Designing a minibinder against an Actinomycetes carrier domain

This site asks a binder to handle two kinds of chemistry at once. Exposed leucine, methionine and phenylalanine side chains lie beside small polar residues and a mostly acidic set of charges, so covering the nonpolar surface risks taking water away from groups that need a partner. The target is a carrier domain-containing protein from Actinomycetes, and the sequence used may be just one domain of it.

Target sequence: MVVRERLAAMVATASDGAVTAKEALAATVPLSALGVTSLAQMRLIDAVETEFGVEIDLSGEGFDLLDDLDALERYIAASGRSGS

The binder is a 77-residue miniprotein that meets the target with its second and third helices.

Starting design: SHFVRKLLKYLQRKLKETQAQGNSPEIRRKVEILRLMIKLAKRLIRKLEEARGDEARAREAFNAYMTKINMLTAEMN

Co-folded model of the target and the binder:
């Protein structure tokens, strides 16, 4: 499974279906504008950190990463490789 | 970090009190939100310790993490 597709599924789960995986994959606006609440954002952070073994820092890029699956995917890839 | 450590203790006490109220869907949601706020407070304490001596970095971390904690508080209520 492509990581981006997995992240989209995680958004759907974190938002209790308020934003579907299809909507997240097709988004041309920030995910928060589609209805991803702060609770959903924190659920997403927790799920991503658990699954991929990364830490998302809210004071750095963290807020922006939660709105953009491609940015989040790149962050995960960069974080996993730097820990080798 | 004295303020954030007091906040952490408050949130931990609030979690225990909320858990004692039952296990309804509403209570489980509040418990989940409190656990997320506690995670954020713990991480903020670490970020502030890492930023010791760097006021701009400390302020950035404080603002970002407290903003999210406050938004979660509003969603819980």

All structures and effects on binding here are computed, not measured. Each trial makes a mutation in the best design so far, called the incumbent.

1. Y65D, in binder helix 3, is predicted to bind worse. The tyrosine hydrogen-bonds to target D57 and the backbone of target L58, and rests against that leucine, whereas aspartate only grazes it. Binder A64, L72 and E75 also lose contacts. A likely problem is the new negative charge close to the target's D57.

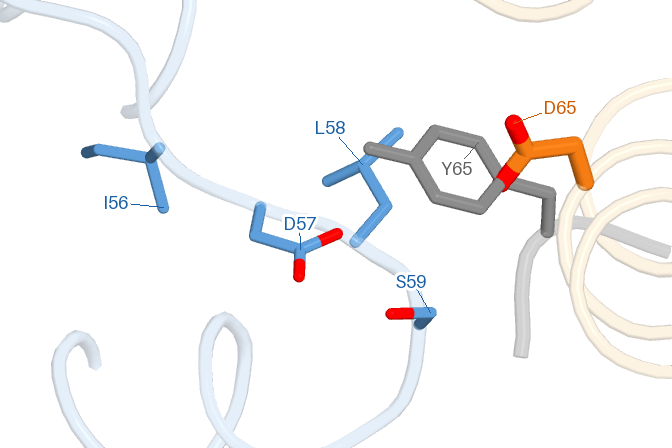
Y65D is shown near target D57 and L58, with the old side chain in gray, the new one in orange and target residues in blue. Throughout, dashed lines are the polar contacts of just the one model drawn; the text counts only contacts that most of the models share.

2. R43W, in binder helix 2, comes out behind in the prediction. Arginine forms a salt bridge with target E49, lies against target E55 and hydrogen-bonds to the backbone of target I56. Tryptophan instead engages target D57 and L58, and the binder shifts its pose. The new contacts apparently cannot replace a positive charge among these acids.

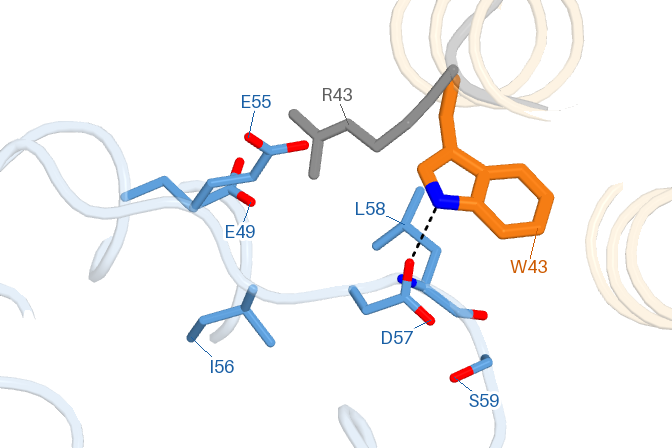
R43W is shown with target E49, E55, I56, D57 and L58.

3. E32L, in binder helix 2, is expected to hurt. Leucine still touches the target's R43 but cannot form the glutamate's salt bridge with it, and some helix 3 contacts with target S38 and L58 drop out. This suggests that pairing with the arginine's charge is worth more than merely covering it.

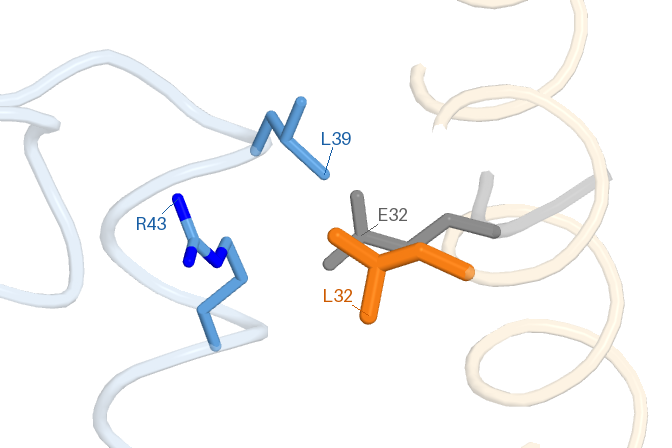
E32L is shown with target L39 and R43.

4. With E60H, in binder helix 3, predicted binding is worse. Histidine keeps the contact with target S59 and adds a hydrogen bond to its backbone, while binder A64 loses touch with target L58. These changes do not clearly explain the result, but an extra hydrogen bond evidently guarantees nothing.

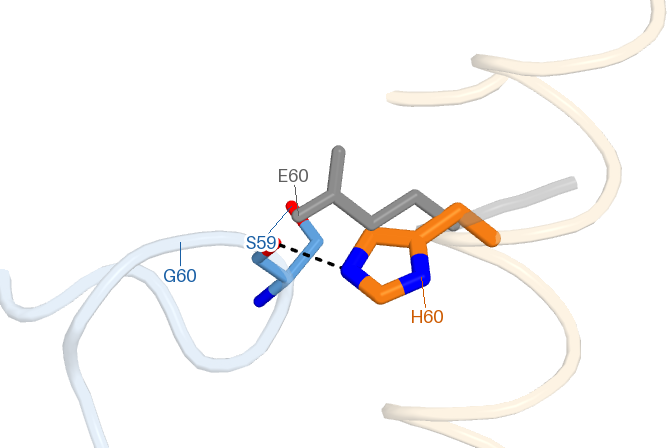
E60H is shown with target S59 and G60.

5. M37Q, in binder helix 2, leaves the prediction about level. Neither side chain makes a lasting contact with the target, which probably explains the tolerance, although binder E60 does come away from target S59. The mutation is not kept.

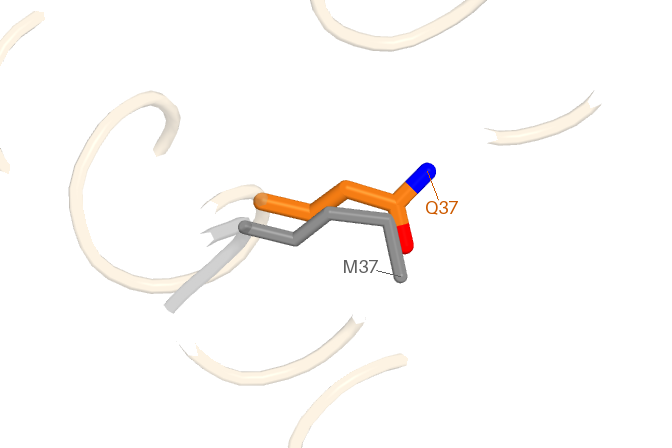
M37Q is shown with no target residue near enough to draw.

6. R43Y, in binder helix 2, is predicted to bind worse. Tyrosine lies against target E49 and E55, but the salt bridge to E49 becomes a neutral side chain's hydrogen bond, and the bond to the target's I56 backbone disappears. As with tryptophan, the missing charge is the likely cost.

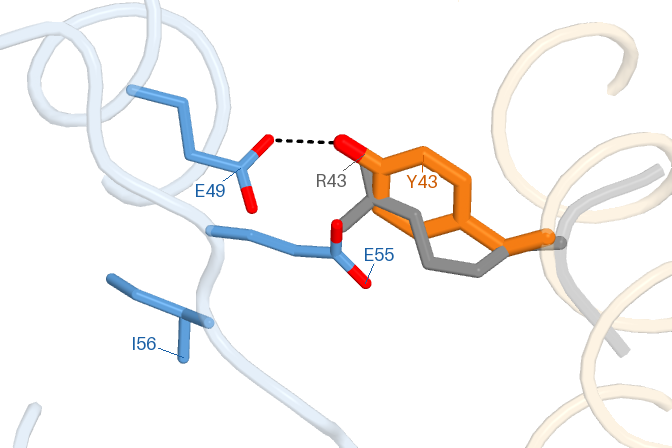
R43Y is shown with target E49, E55 and I56.

7. E75S, near the end of binder helix 3, falls behind in the prediction. Glutamate hydrogen-bonds to the backbone of target S38 and L39, at the start of a helix, where free amide NH groups generally welcome a carboxylate. Serine makes only glancing contact with target L39 and is presumably too short to serve those groups.

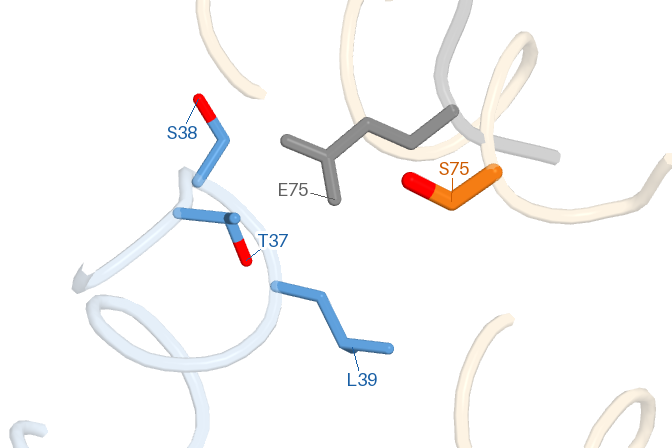
E75S is shown with target T37, S38 and L39.

8. Y65I, in binder helix 3, makes little predicted difference and is not kept. Isoleucine gives up the hydrogen bonds to target D57 and L58 and hardly reaches the leucine, while other contacts rearrange. Since aspartate loses the same bonds and fares worse, its charge or polarity looks more responsible than the absence of tyrosine.

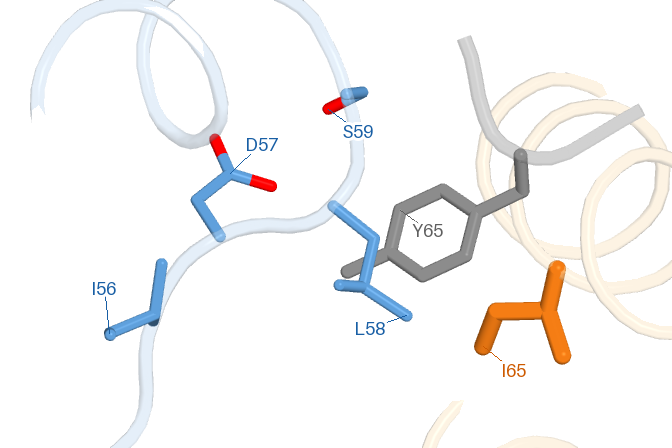
Y65I is shown with target I56, D57, L58 and S59.

9. R46K, in binder helix 2, comes out ahead in the prediction. Arginine forms a salt bridge with target E55, whereas lysine keeps the positive charge but has no consistent partner on the target. The contacts do not explain the gain. The R46K design becomes the incumbent.

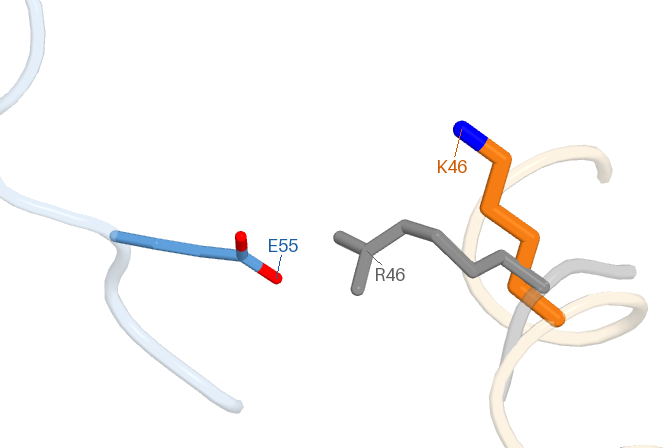
R46K is shown with target E55.

10. E75N, in binder helix 3, is expected to hurt badly. Asparagine just brushes target L39, and the hydrogen bonds to the target's S38 and L39 backbone are gone. Binder L36 and M71 gain contacts, while binder E32, E60 and T67 lose some. A shorter, neutral amide seems a poor substitute for glutamate at this helix end.

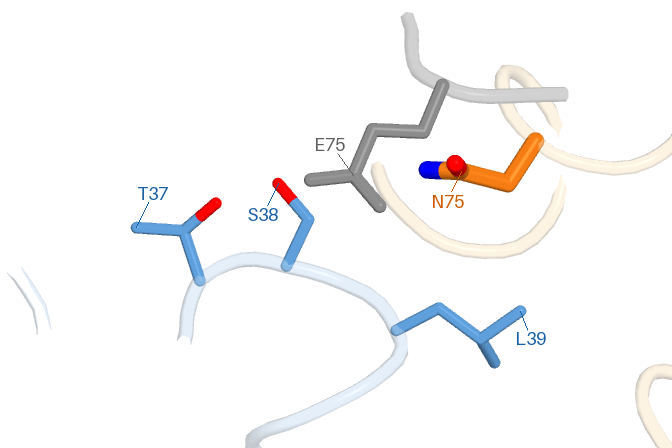
E75N is shown with target T37, S38 and L39.

11. I33V, in binder helix 2, is predicted to bind worse. Both residues sit against target L39, and no other contact changes. Valine is one carbon smaller, so it may fit that leucine less snugly.

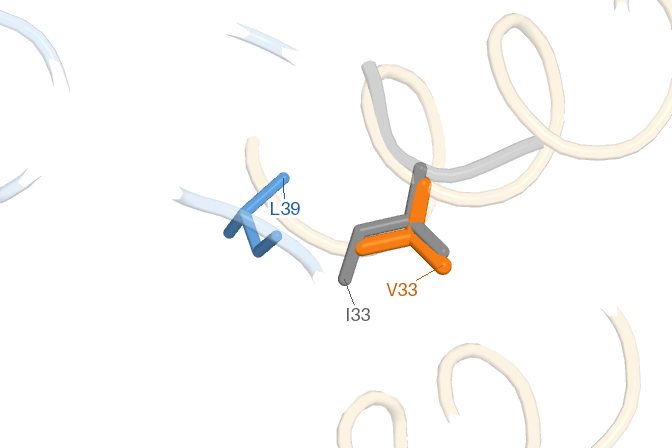
I33V is shown with target L39.

12. A64T, in binder helix 3, comes out behind the incumbent in the prediction. Alanine nestles against target L58 and S59, whereas threonine contacts target F63, and the neighboring binder Y65 loses its hydrogen bonds to target D57 and L58. The branched side chain may be too bulky for a close approach to this loop.

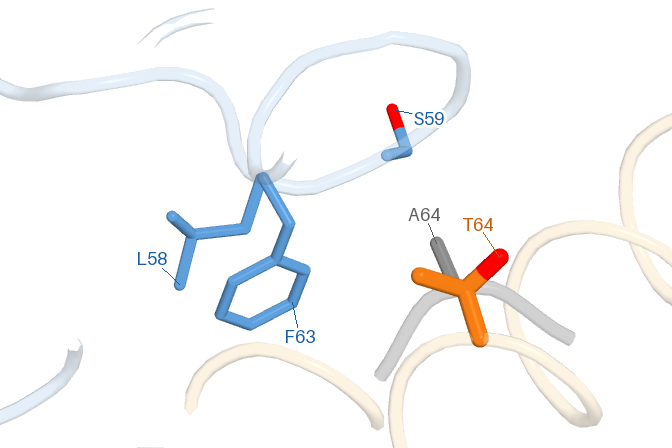
A64T is shown with target L58, S59 and F63.

13. With R43H, in binder helix 2, predicted binding is far worse. The incumbent's arginine pairs with target E49, but the histidine variant cannot be placed reliably on the target, so its contacts are unknown. Histidine is shorter and mostly uncharged at neutral pH, which fits the idea that this position needs a long, positive side chain.

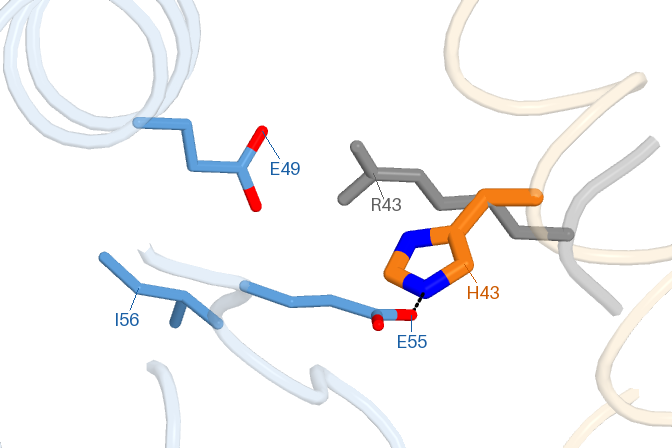
R43H is shown with target E49, E55 and I56.

14. R52I, in a binder loop, is expected neither to help nor to hurt. The position has no sustained contact with the target before or after, so even removing a charge seems to matter little. The incumbent keeps its arginine.

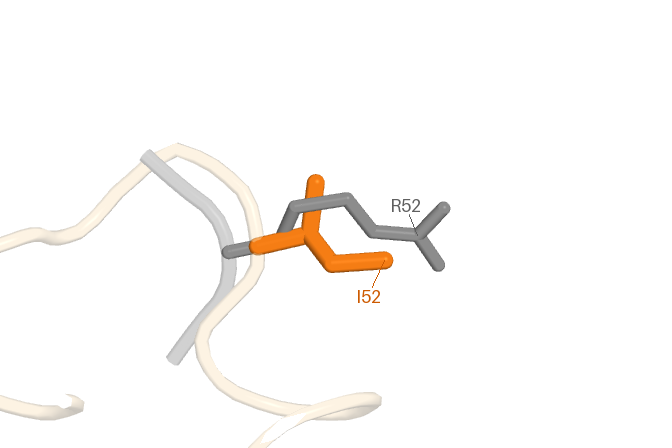
R52I is shown with no target residue near enough to draw.

15. I33W, in binder helix 2, is expected to hurt. Tryptophan still meets target L39, but binder E32 loses contact with that leucine and binder K68 loses its hydrogen bond to target S38. With both a smaller and a larger residue behind, isoleucine appears well matched to the space.

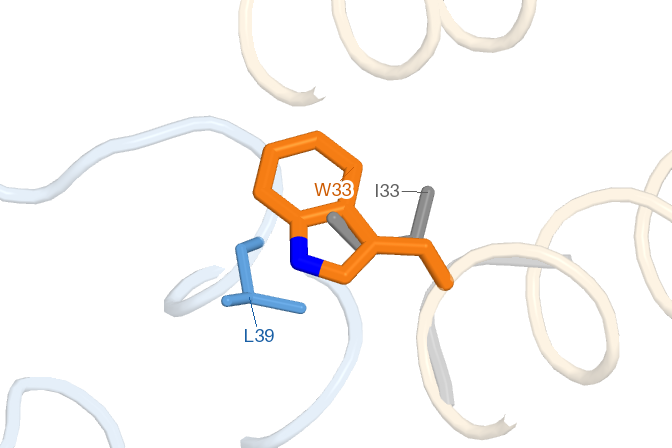
I33W is shown with target L39.

16. E75S, now tried in the binder carrying R46K, comes out far behind in the prediction. Serine again forfeits the hydrogen bonds to the backbone of target S38 and L39. Among other shifts, binder A64 leaves target L58 and S59, and new contacts from binder L36, R43 and M71 do not compensate. Every replacement at this position points to a need for glutamate's reach and charge.

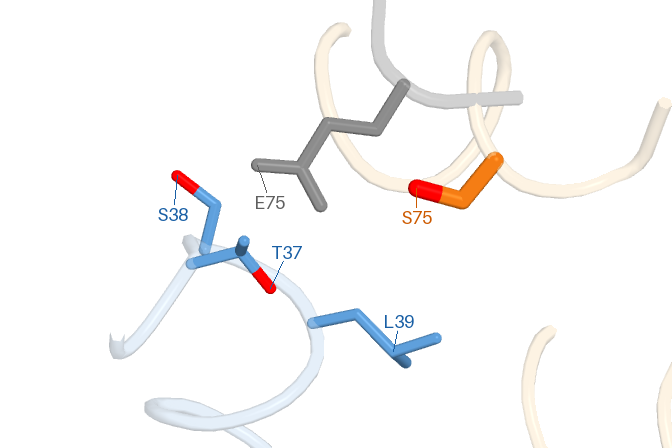
E75S is shown with target T37, S38 and L39.

17. K68M, in binder helix 3, is predicted to bind better. Lysine lies across target M42, L58 and F63 while hydrogen-bonding to target S38 and Q41. Methionine drops those bonds but keeps the nonpolar contacts, and binder M71 and E75 settle against target S38 and L39, respectively. It plausibly covers the patch without the cost of partly burying a charge. K68M joins R46K in the incumbent.

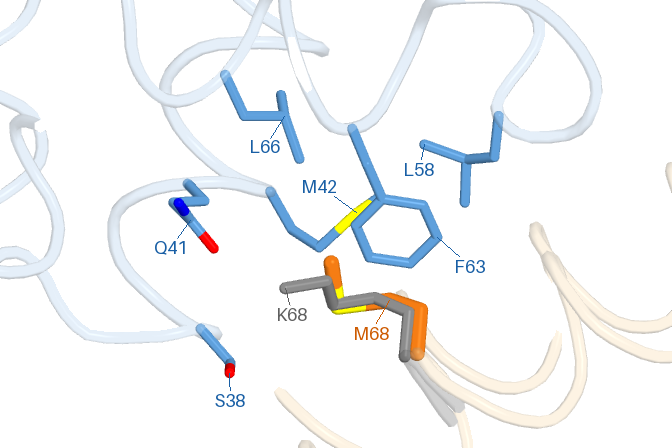
K68M is shown with target S38, Q41, M42, L58 and F63.

18. L36Y, in binder helix 2, is expected to help. Leucine touches only target M42, whereas tyrosine spans target L39, M42, R43 and D46. Binder M68 also reaches target Q41 and the binder's M71 backbone hydrogen-bonds to target S38, though binder A64 leaves target S59. A broad ring with a polar tip probably suits this border between nonpolar and charged surface. L36Y is carried forward.

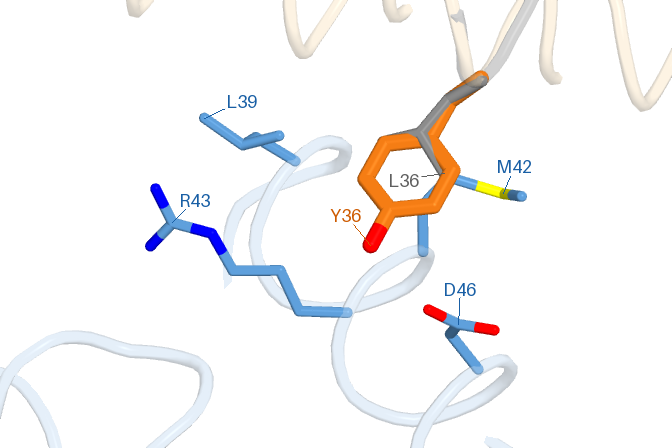
L36Y is shown with target L39, M42, R43 and D46.

19. E26S, early in binder helix 2, leaves predicted binding essentially unchanged. Neither glutamate nor serine engages the target persistently, as one would expect for a position outside the interface. The incumbent stands.

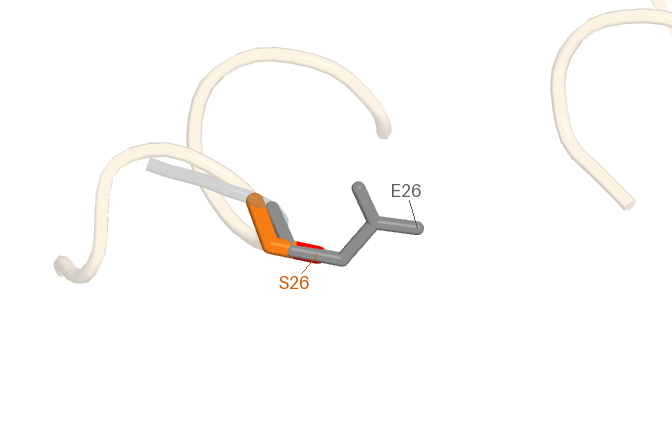
E26S is shown with no target residue near enough to draw.

The best design overall carries L36Y, R46K and K68M. It comes out far ahead of the starting design in the prediction, and its interface is modelled with confidence.

Final design: SHFVRKLLKYLQRKLKETQAQGNSPEIRRKVEILRYMIKLAKRLIKKLEEARGDEARAREAFNAYMTMINMLTAEMN

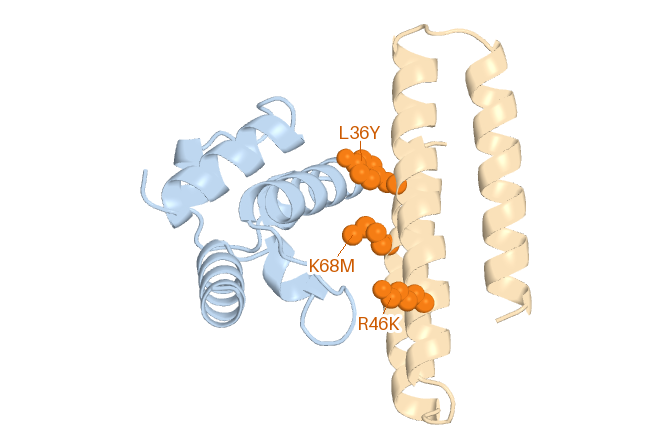
The final complex is shown with the target in pale blue, the binder in pale orange and the side chains that differ from the start as orange spheres.

For this target, the predictions favor a well-fitted nonpolar center. Methionine at binder position 68 covers target M42, L58 and F63, and tyrosine at binder position 36 extends from target L39 and M42 to the charged rim. Binder L40 and L72 also touch target M42, but are untested. Size appears to matter nearby, with isoleucine preferred to valine or tryptophan at binder position 33, and alanine to threonine at 64.

Around that center, the predictions favor long, charged side chains with specific partners: binder E75 at the backbone of target S38 and L39, binder R43 at target E49, and binder E32 at target R43. Not every salt bridge earns its place, since lysine without one is preferred to arginine at binder position 46. On the binder, the changes to avoid are short neutral residues at 75, aromatic residues at 43, leucine at 32, histidine at 60 and aspartate at 65, where tyrosine and isoleucine do about equally well. Binder positions 26, 37 and 52 lie off the interface and tolerate the mutations tried.